The binder covers the edge of a β-sheet and the neighbouring loops on the gliding motility lipoprotein GldH from Lewinellaceae. This surface offers exposed strand backbone, charged and polar side chains, and patches of aromatic, aliphatic and proline residues. The target sequence, which may be one domain of the protein, is: MYEYQQATNGNGWSYADTLNFGFSIDDPHQPYDLEIIVDHTEQYAYENLYLNIYTTPPTGIRTKERISIDLAGDFGAWNGDCSGGECEYSIPILLDTRFPNVGTYQITLEQNSRDEPLPAITGLGLRLVESPEQ

The starting design is a 65-residue minibinder: RIELLPGFASIEFMGKTIEFPADANPSDEQIDEFIREAFGLAGRPVDPADRAEYRRKMAEARARR

In silico complex, binder last:
Amino acid sequence: MYEYQQATNGNGWSYADTLNFGFSIDDPHQPYDLEIIVDHTEQYAYENLYLNIYTTPPTGIRTKERISIDLAGDFGAWNGDCSGGECEYSIPILLDTRFPNVGTYQITLEQNSRDEPLPAITGLGLRLVESPEQ
Amino acid sequence: RIELLPGFASIEFMGKTIEFPADANPSDEQIDEFIREAFGLAGRPVDPADRAEYRRKMAEARARR
């Protein structure tokens, strides 16, 4: 299991303030779920958070993928747990996934909105857990 | 914004941007292993057409340098 969370800059999340997460894979046959954790205030202006995710496996062949995380539901209520004006939402982005290369993987998160900086996103985290047996 | 590293090329393949050293010459097995990992094939065989497309795009990207 791996979990790490990082705060963004206090003035908002800039394109240049990329967040890097490193984890090691020892068993290429073990499936994992990968979750993103988003910390944001209730002042966040949008329902979605747009991200670029860069994955660098031990081979060094980096991939980039664009994703959107729904922070609010159809009725505009925050999907995460909110208290005192602060919200935290965890969502799986990979399920039942094996990492066939033994070694250190790096994931880099970059905000992908039109706002620079992006206000009210206060932190991002990753959680890697072993997939439940089915 | 994150930029491509010096000496690297990139392609768009199956919805991802893939960045590799411009002089890379992977074997078919290396390409298949990458595709299985990147697209979650869980040990299923890589479609030979996808491998061929990957090679063609790599070659095009190198030719543009």
């Amino acid at each position: 299991m791996y979990e790490y969370q990082q705060a963004t800059n206090g003035n908002g999340w800039s394109y240049a303030d990329t967040l890097n997460f490193g984890f090691s894979i020892d068993d290429p046959h073990q499936p994992y779920d990968l979750e993103i954790i988003v910390d944001h205030t209730e002042q966040y202006a949008y329902e979605n958070l747009y991200l670029n995710i860069y994955t660098t496996p031990p081979t060094g062949i980096r991939t980039k993928e664009r994703i959107s995380i729904d922070l609010a539901g159809d009725f505009g209520a925050w999907n995460g747990d909110c208290s005192g004006g602060e919200c935290e939402y965890s969502i799986p982005i990979l399920l039942d996934t094996r990492f066939p290369n033994v070694g250190t993987y790096q994931i880099t998160l970059e905000q992908n909105s039109r706002d620079e900086p992006l206000p009210a996103i206060t932190g991002l985290g990753l959680r890697l857990v072993e997939s439940p047996e089915q | 914004r994150i930029e491509l590293l010096p000496g690297f090329a990139s392609i768009e393949f199956m919805g991802k941007t893939i960045e590799f050293p411009a002089d890379a010459n992977p074997s078919d097995e290396q390409i298949d292993e990458f595709i299985r990992e990147a697209f979650g094939l869980a040990g299923r065989p890589v479609d030979p057409a996808d491998r061929a497309e990957y090679r063609r795009k790599m070659a095009e990207a190198r030719a543009r340098r």

All structures and binding outcomes here are computational estimates, and none has been measured.

At the start, the binder's N-terminal loop lies against target residues Y15, T18, Y54, E110 and N112. Its second strand pairs with the target's backbone at R62 and K64, and its first helix reaches I61, T63, P100, N101 and Y105. Each trial mutates the parent sequence, meaning the best design so far, and is compared with it. Mutations always refer to the binder.

The L5P+F8Y mutant is predicted to bind the target more avidly than the parent sequence, here the starting design. L5, in the N-terminal loop, makes no lasting contact, whereas the proline rests against the target's R62. Position 8, in the first strand, only grazes the target's G60 with either ring. Proline restricts the backbone and may steady the loop as well as add packing, but this trial cannot separate its effect from the tyrosine's. Both mutations are carried forward.

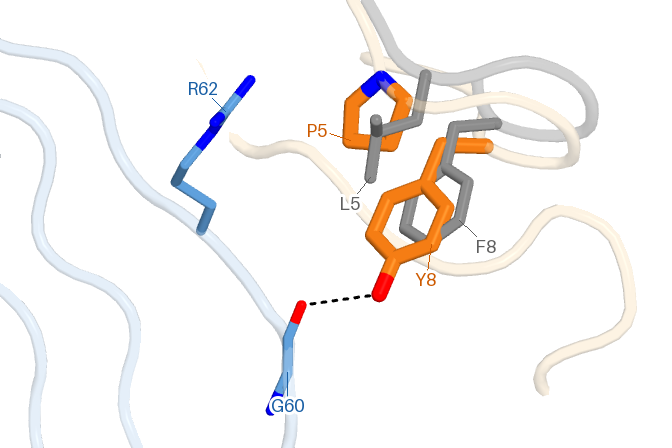
L5P+F8Y is shown near the target's G60 and R62, with old side chains in gray, new ones in orange and target residues in blue. Each close-up shows one of several predicted models, with close polar atoms joined by dashes; the text counts only contacts that most of the models share.

For the F20N+F34G variant, the interface is predicted to bind far worse. In the parent sequence, F20 in the second strand brushes the target's I61, while F34 in the first helix lies against I61 and T63. The variant cannot be placed reliably on the target, so there are no new contacts to read. Removing these rings probably strips away hydrophobic support, and glycine also tends to destabilize helices. Neither mutation is kept.

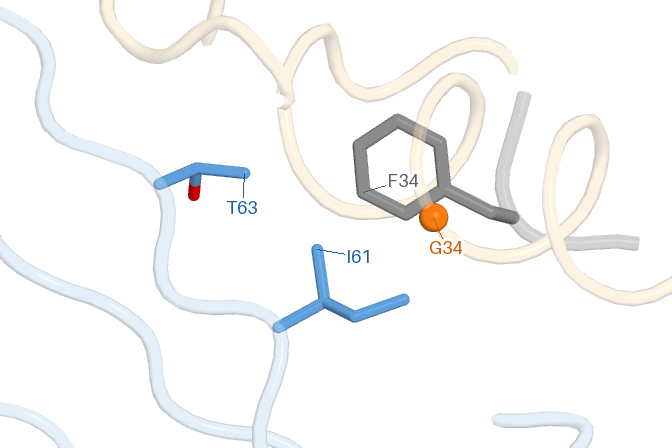
F34G is shown with the target's I61 and T63, the variant laid onto the parent's pose.

If P5F+E19Y is engineered into this binder, the target should find it a much looser partner, and no dependable complex emerges. Both original residues engage the target's R62: P5 by packing, and E19, in the second strand, by packing, a salt bridge and a backbone hydrogen bond. Tyrosine cannot supply the negative charge, and the bulky new rings may crowd the arginine. The parent sequence stands.

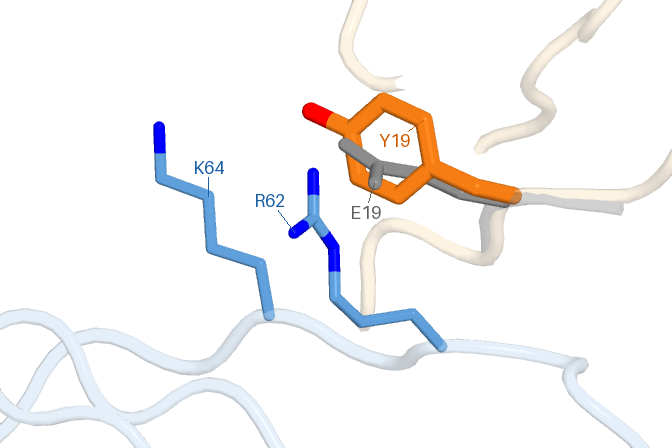
E19Y is shown with the target's R62 and K64, the variant laid onto the parent's pose.

M14Q leaves the binder's predicted hold on the target about as it was. Neither methionine nor glutamine at this loop position keeps in contact with the target, which probably explains why the change in polarity matters so little. Methionine stays.

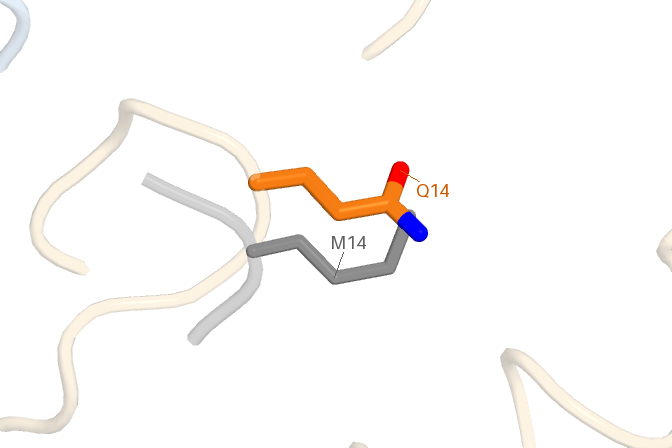
M14Q is shown with no target residue close enough to draw.

F20Y appears beneficial to predicted binding. Like the phenylalanine before it, the tyrosine only skims the target's I61, so the contacts do not explain the gain. As the sole mutation in this trial, however, it earns the credit, and Y20 joins the parent sequence.

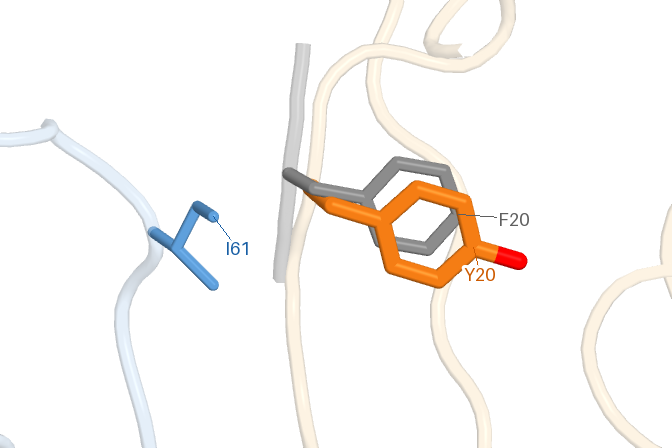
F20Y is shown beside the target's I61.

The E33T+F34Y mutant should bind the target more avidly than the parent sequence. Both positions are in the first helix. E33 lightly touches the target's P100 and N101, and the threonine is similarly marginal, near T59 and N101. The ring at position 34 keeps I61 but trades T63 for T59.

The effects spread to unmutated residues. The binder's E37 now packs against the target's T59 and hydrogen-bonds to its side chain and backbone, while T17, I18 and E19 in the second strand give up packing on the target's K64, T63 and R62. A better fit of the helix against the T59 loop plausibly outweighs those losses, though neither mutation can be credited alone. Both are carried forward.

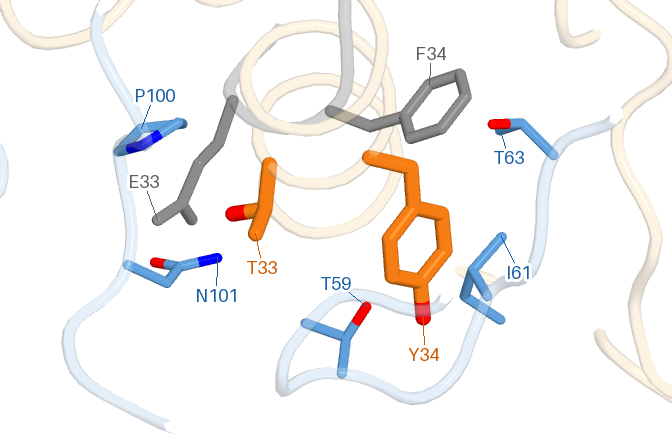
E33T+F34Y is shown with the target's T59, I61, T63, P100 and N101.

For the I2Q+E19T variant, the modelled interface binds far worse. I2, in the N-terminal loop, nestles against the target's T18, Y54 and E110. Glutamine keeps the Y54 contact and a backbone hydrogen bond to E110, and adds a hydrogen bond to R62, but loses the other packing. Threonine at 19 preserves the strand pairing without the salt bridge to R62, and the binder's E37 loses its bond to the target's T59 backbone. Lost packing and lost charge pairing could each contribute. Both mutations are dropped.

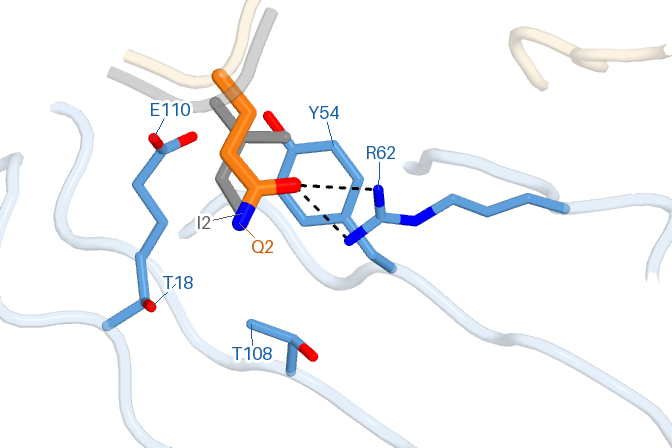
I2Q is shown with the target's T18, Y54, R62, T108 and E110.

If R1L is engineered into this binder, the target is expected to find it a much looser partner. The N-terminal arginine lies against the target's Y15 and hydrogen-bonds to Y15 and N112. Leucine retains only the packing. The binder's I2 also slips off the target's E110, although E19 regains packing on R62. This single mutation suggests that the site needs arginine's polar tip as well as its hydrocarbon stem. R1 stays.

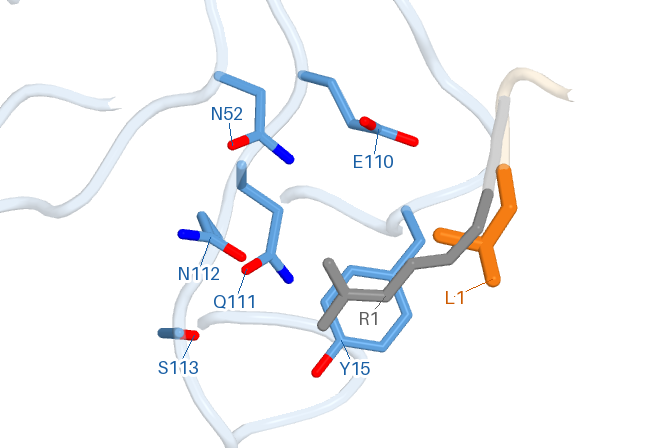
R1L is shown with the target's Y15, N52, E110, Q111, N112 and S113.

R1Y+E37L leaves the predicted hold on the target far looser, with no trustworthy binding arrangement. The pair removes the arginine that bonds to the target's Y15 and N112, along with the helix glutamate that packs on P57, T59 and N101 and hydrogen-bonds to T59 and N101. Leucine's side chain cannot form such bonds, and tyrosine is a poor mimic of arginine. Either loss might be enough, and neither mutation is retained.

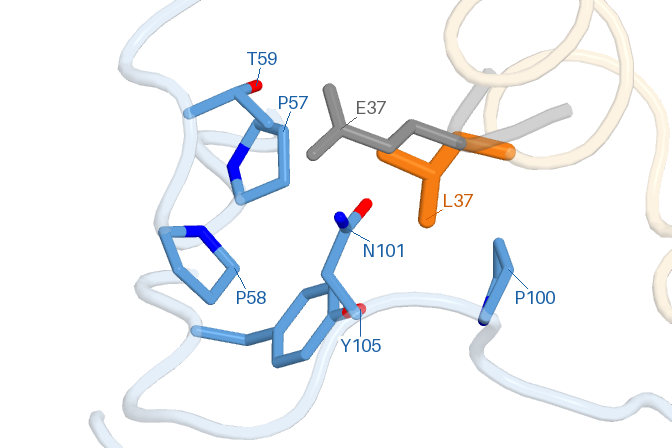
E37L is shown with the target's P57, P58, T59, P100, N101 and Y105.

R36V+E37Y appears strongly detrimental to predicted binding. Position 36, in the first helix, hardly reaches the target's P100 as either residue. Tyrosine at 37 spreads across the target's T55, P57, F99, P100 and Y105, but gives up the hydrogen bonds to T59 and N101. The binder's A42 loses its packing on P100, while I18 and E19 recover theirs on T63 and R62. Broader contact seems a poor substitute for the glutamate's polar fit, although R36V may contribute. The parent sequence is unchanged.

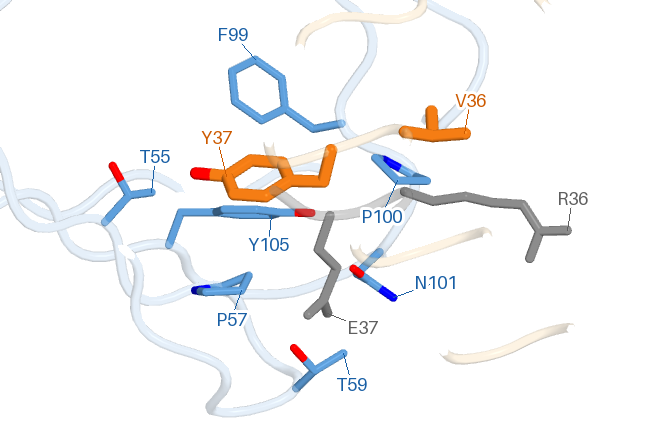
R36V+E37Y is shown with the target's T55, P57, T59, F99, P100, N101 and Y105.

The G15N+Y34W mutant should bind the target about as well as the parent sequence does. G15, in a loop, grazes the target's E65, and asparagine grazes K64 as well. Tryptophan at 34 keeps the packing on I61 but not on T59, and the binder's I18 and E19 regain contact with T63 and R62. These shifts may offset one another, and the helix seems able to accommodate a larger ring. Neither mutation is adopted.

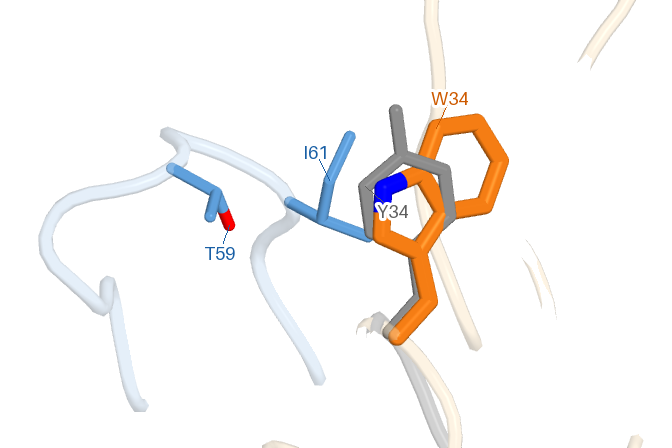
Y34W is shown with the target's T59 and I61.

For the E37K+A42R variant, the interface is computed to bind far worse, and its position on the target is uncertain. Lysine reverses the charge at 37 and cannot accept hydrogen bonds from the target's T59 and N101. A42, in the loop after the first helix, sits against the target's R98 and P100, where an arginine would bring bulk and possibly charge repulsion. Both explanations are plausible, and both mutations are discarded.

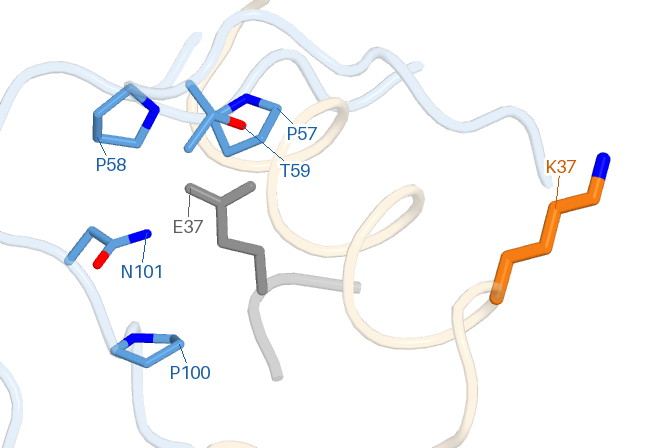
E37K is shown with the target's P57, P58, T59, P100 and N101, the variant laid onto the parent's pose.

If I2A+Y34W is engineered into this binder, the target should find it a far looser partner. Alanine still touches the target's Y54, and its backbone hydrogen-bonds to Y54 and E110, but the packing on T18 and E110 disappears. The neighbouring R1 also loses its hydrogen bond to Y15. W34 again keeps only I61, and extra packing by the binder's I18, E19 and Y20 does not rescue the design. Because Y34W was tolerated alongside G15N, the small alanine is the likelier cause. The parent sequence keeps I2 and Y34.

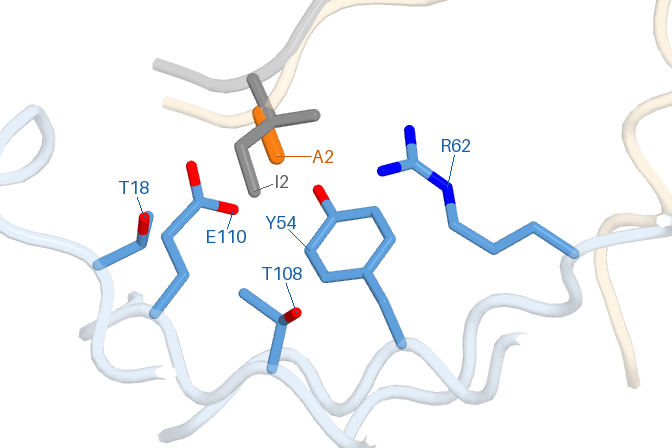
I2A is shown with the target's T18, Y54, R62, T108 and E110.

T17P leaves the binder's modelled hold far looser, and no convincing complex forms. T17, in the second strand, pairs backbone to backbone with the target's K64. Proline lacks an amide hydrogen and fits poorly into a regular β-strand, so it probably disrupts the pairing between the proteins. Threonine is retained.

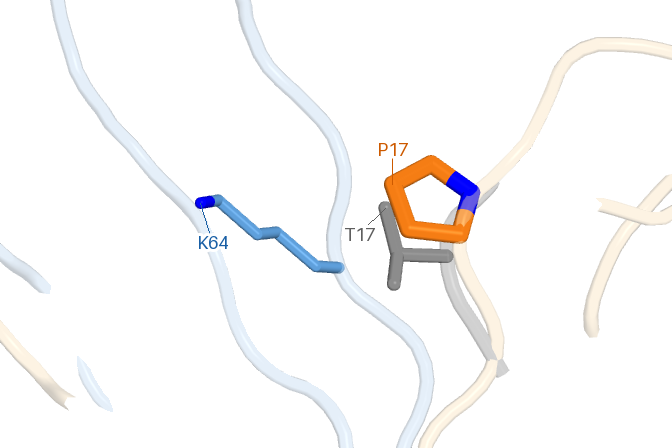
T17P is shown with the target's K64, the variant laid onto the parent's pose.

I2T appears detrimental to predicted binding. Threonine keeps the packing on the target's Y54 and the backbone bond to E110, but loses the packing on T18 and E110. It adds a hydrogen bond to E110, and the binder's R1 gains one to the backbone of S113. These polar gains apparently fail to repay the lost nonpolar contact, so I2 stays.

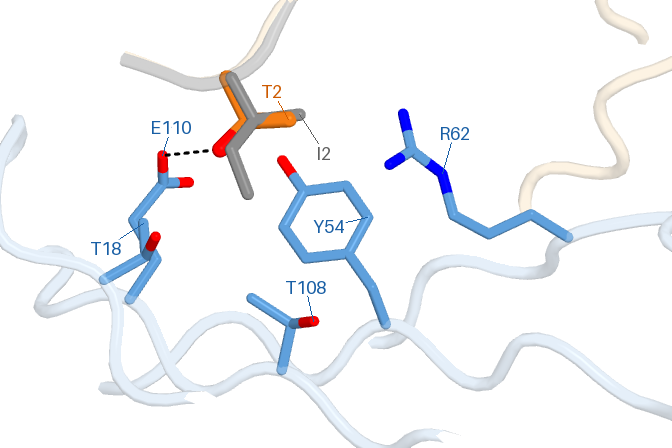
I2T is shown with the target's T18, Y54, R62, T108 and E110.

The I2V+E3Q mutant should bind the target much as the parent sequence does. Valine loses the target's T18 but still packs on Y54 and E110 and keeps the backbone bond. Position 3 bonds to the target's R62 through its backbone, which glutamine does equally well. Elsewhere, the binder's I18 gains packing on T63 and K16 loses it on E65. Valine is close to threonine in shape, so the comparison suggests that nonpolar character matters at position 2. Neither mutation is carried forward.

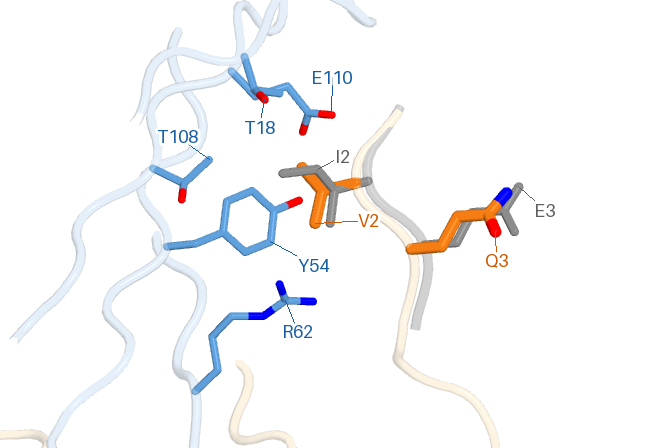
I2V+E3Q is shown with the target's T18, Y54, R62, T108 and E110.

The best design overall carries L5P+F8Y+F20Y+E33T+F34Y. It has a confidently modelled interface and is predicted to bind far better than the starting design. Its sequence is: RIELPPGYASIEFMGKTIEYPADANPSDEQIDTYIREAFGLAGRPVDPADRAEYRRKMAEARARR

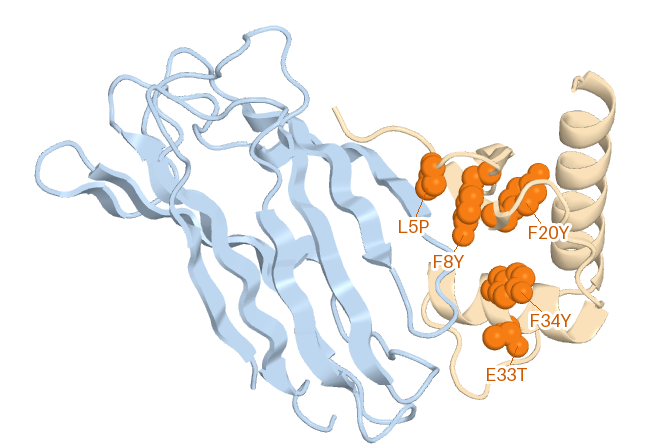
The whole final complex is shown with the target in pale blue, the binder in pale orange and the side chains that differ from the start as orange spheres.

The predictions favor a binder that holds this target in three places. At the N-terminus, they favor arginine at position 1 to bond with the target's Y15 and N112, and a branched nonpolar side chain at 2, isoleucine or valine, against Y54 and E110. Along the strand edge, they favor intact backbone pairing from binder positions 17 and 19 to the target's K64 and R62. The best design flanks this pairing with salt bridges from K16 to the target's E65 and from E19 to R62. In and just beyond the first helix, they favor an aromatic ring at 34 on the target's I61, glutamate at 37 bonded to T59 and N101, and probably a small residue at 42 beside R98 and P100. Tyrosine is also favored at 20, although it makes little direct contact.

The clearest things to avoid, according to the predictions, are leucine in place of R1, a polar or very small residue at 2, and proline at 17. Replacing E19 or E37, or removing the rings at 20 and 34, also looks risky, though that evidence comes only from paired mutations. Where a side chain already makes well-placed hydrogen bonds, the predictions favor keeping them over adding hydrophobic surface.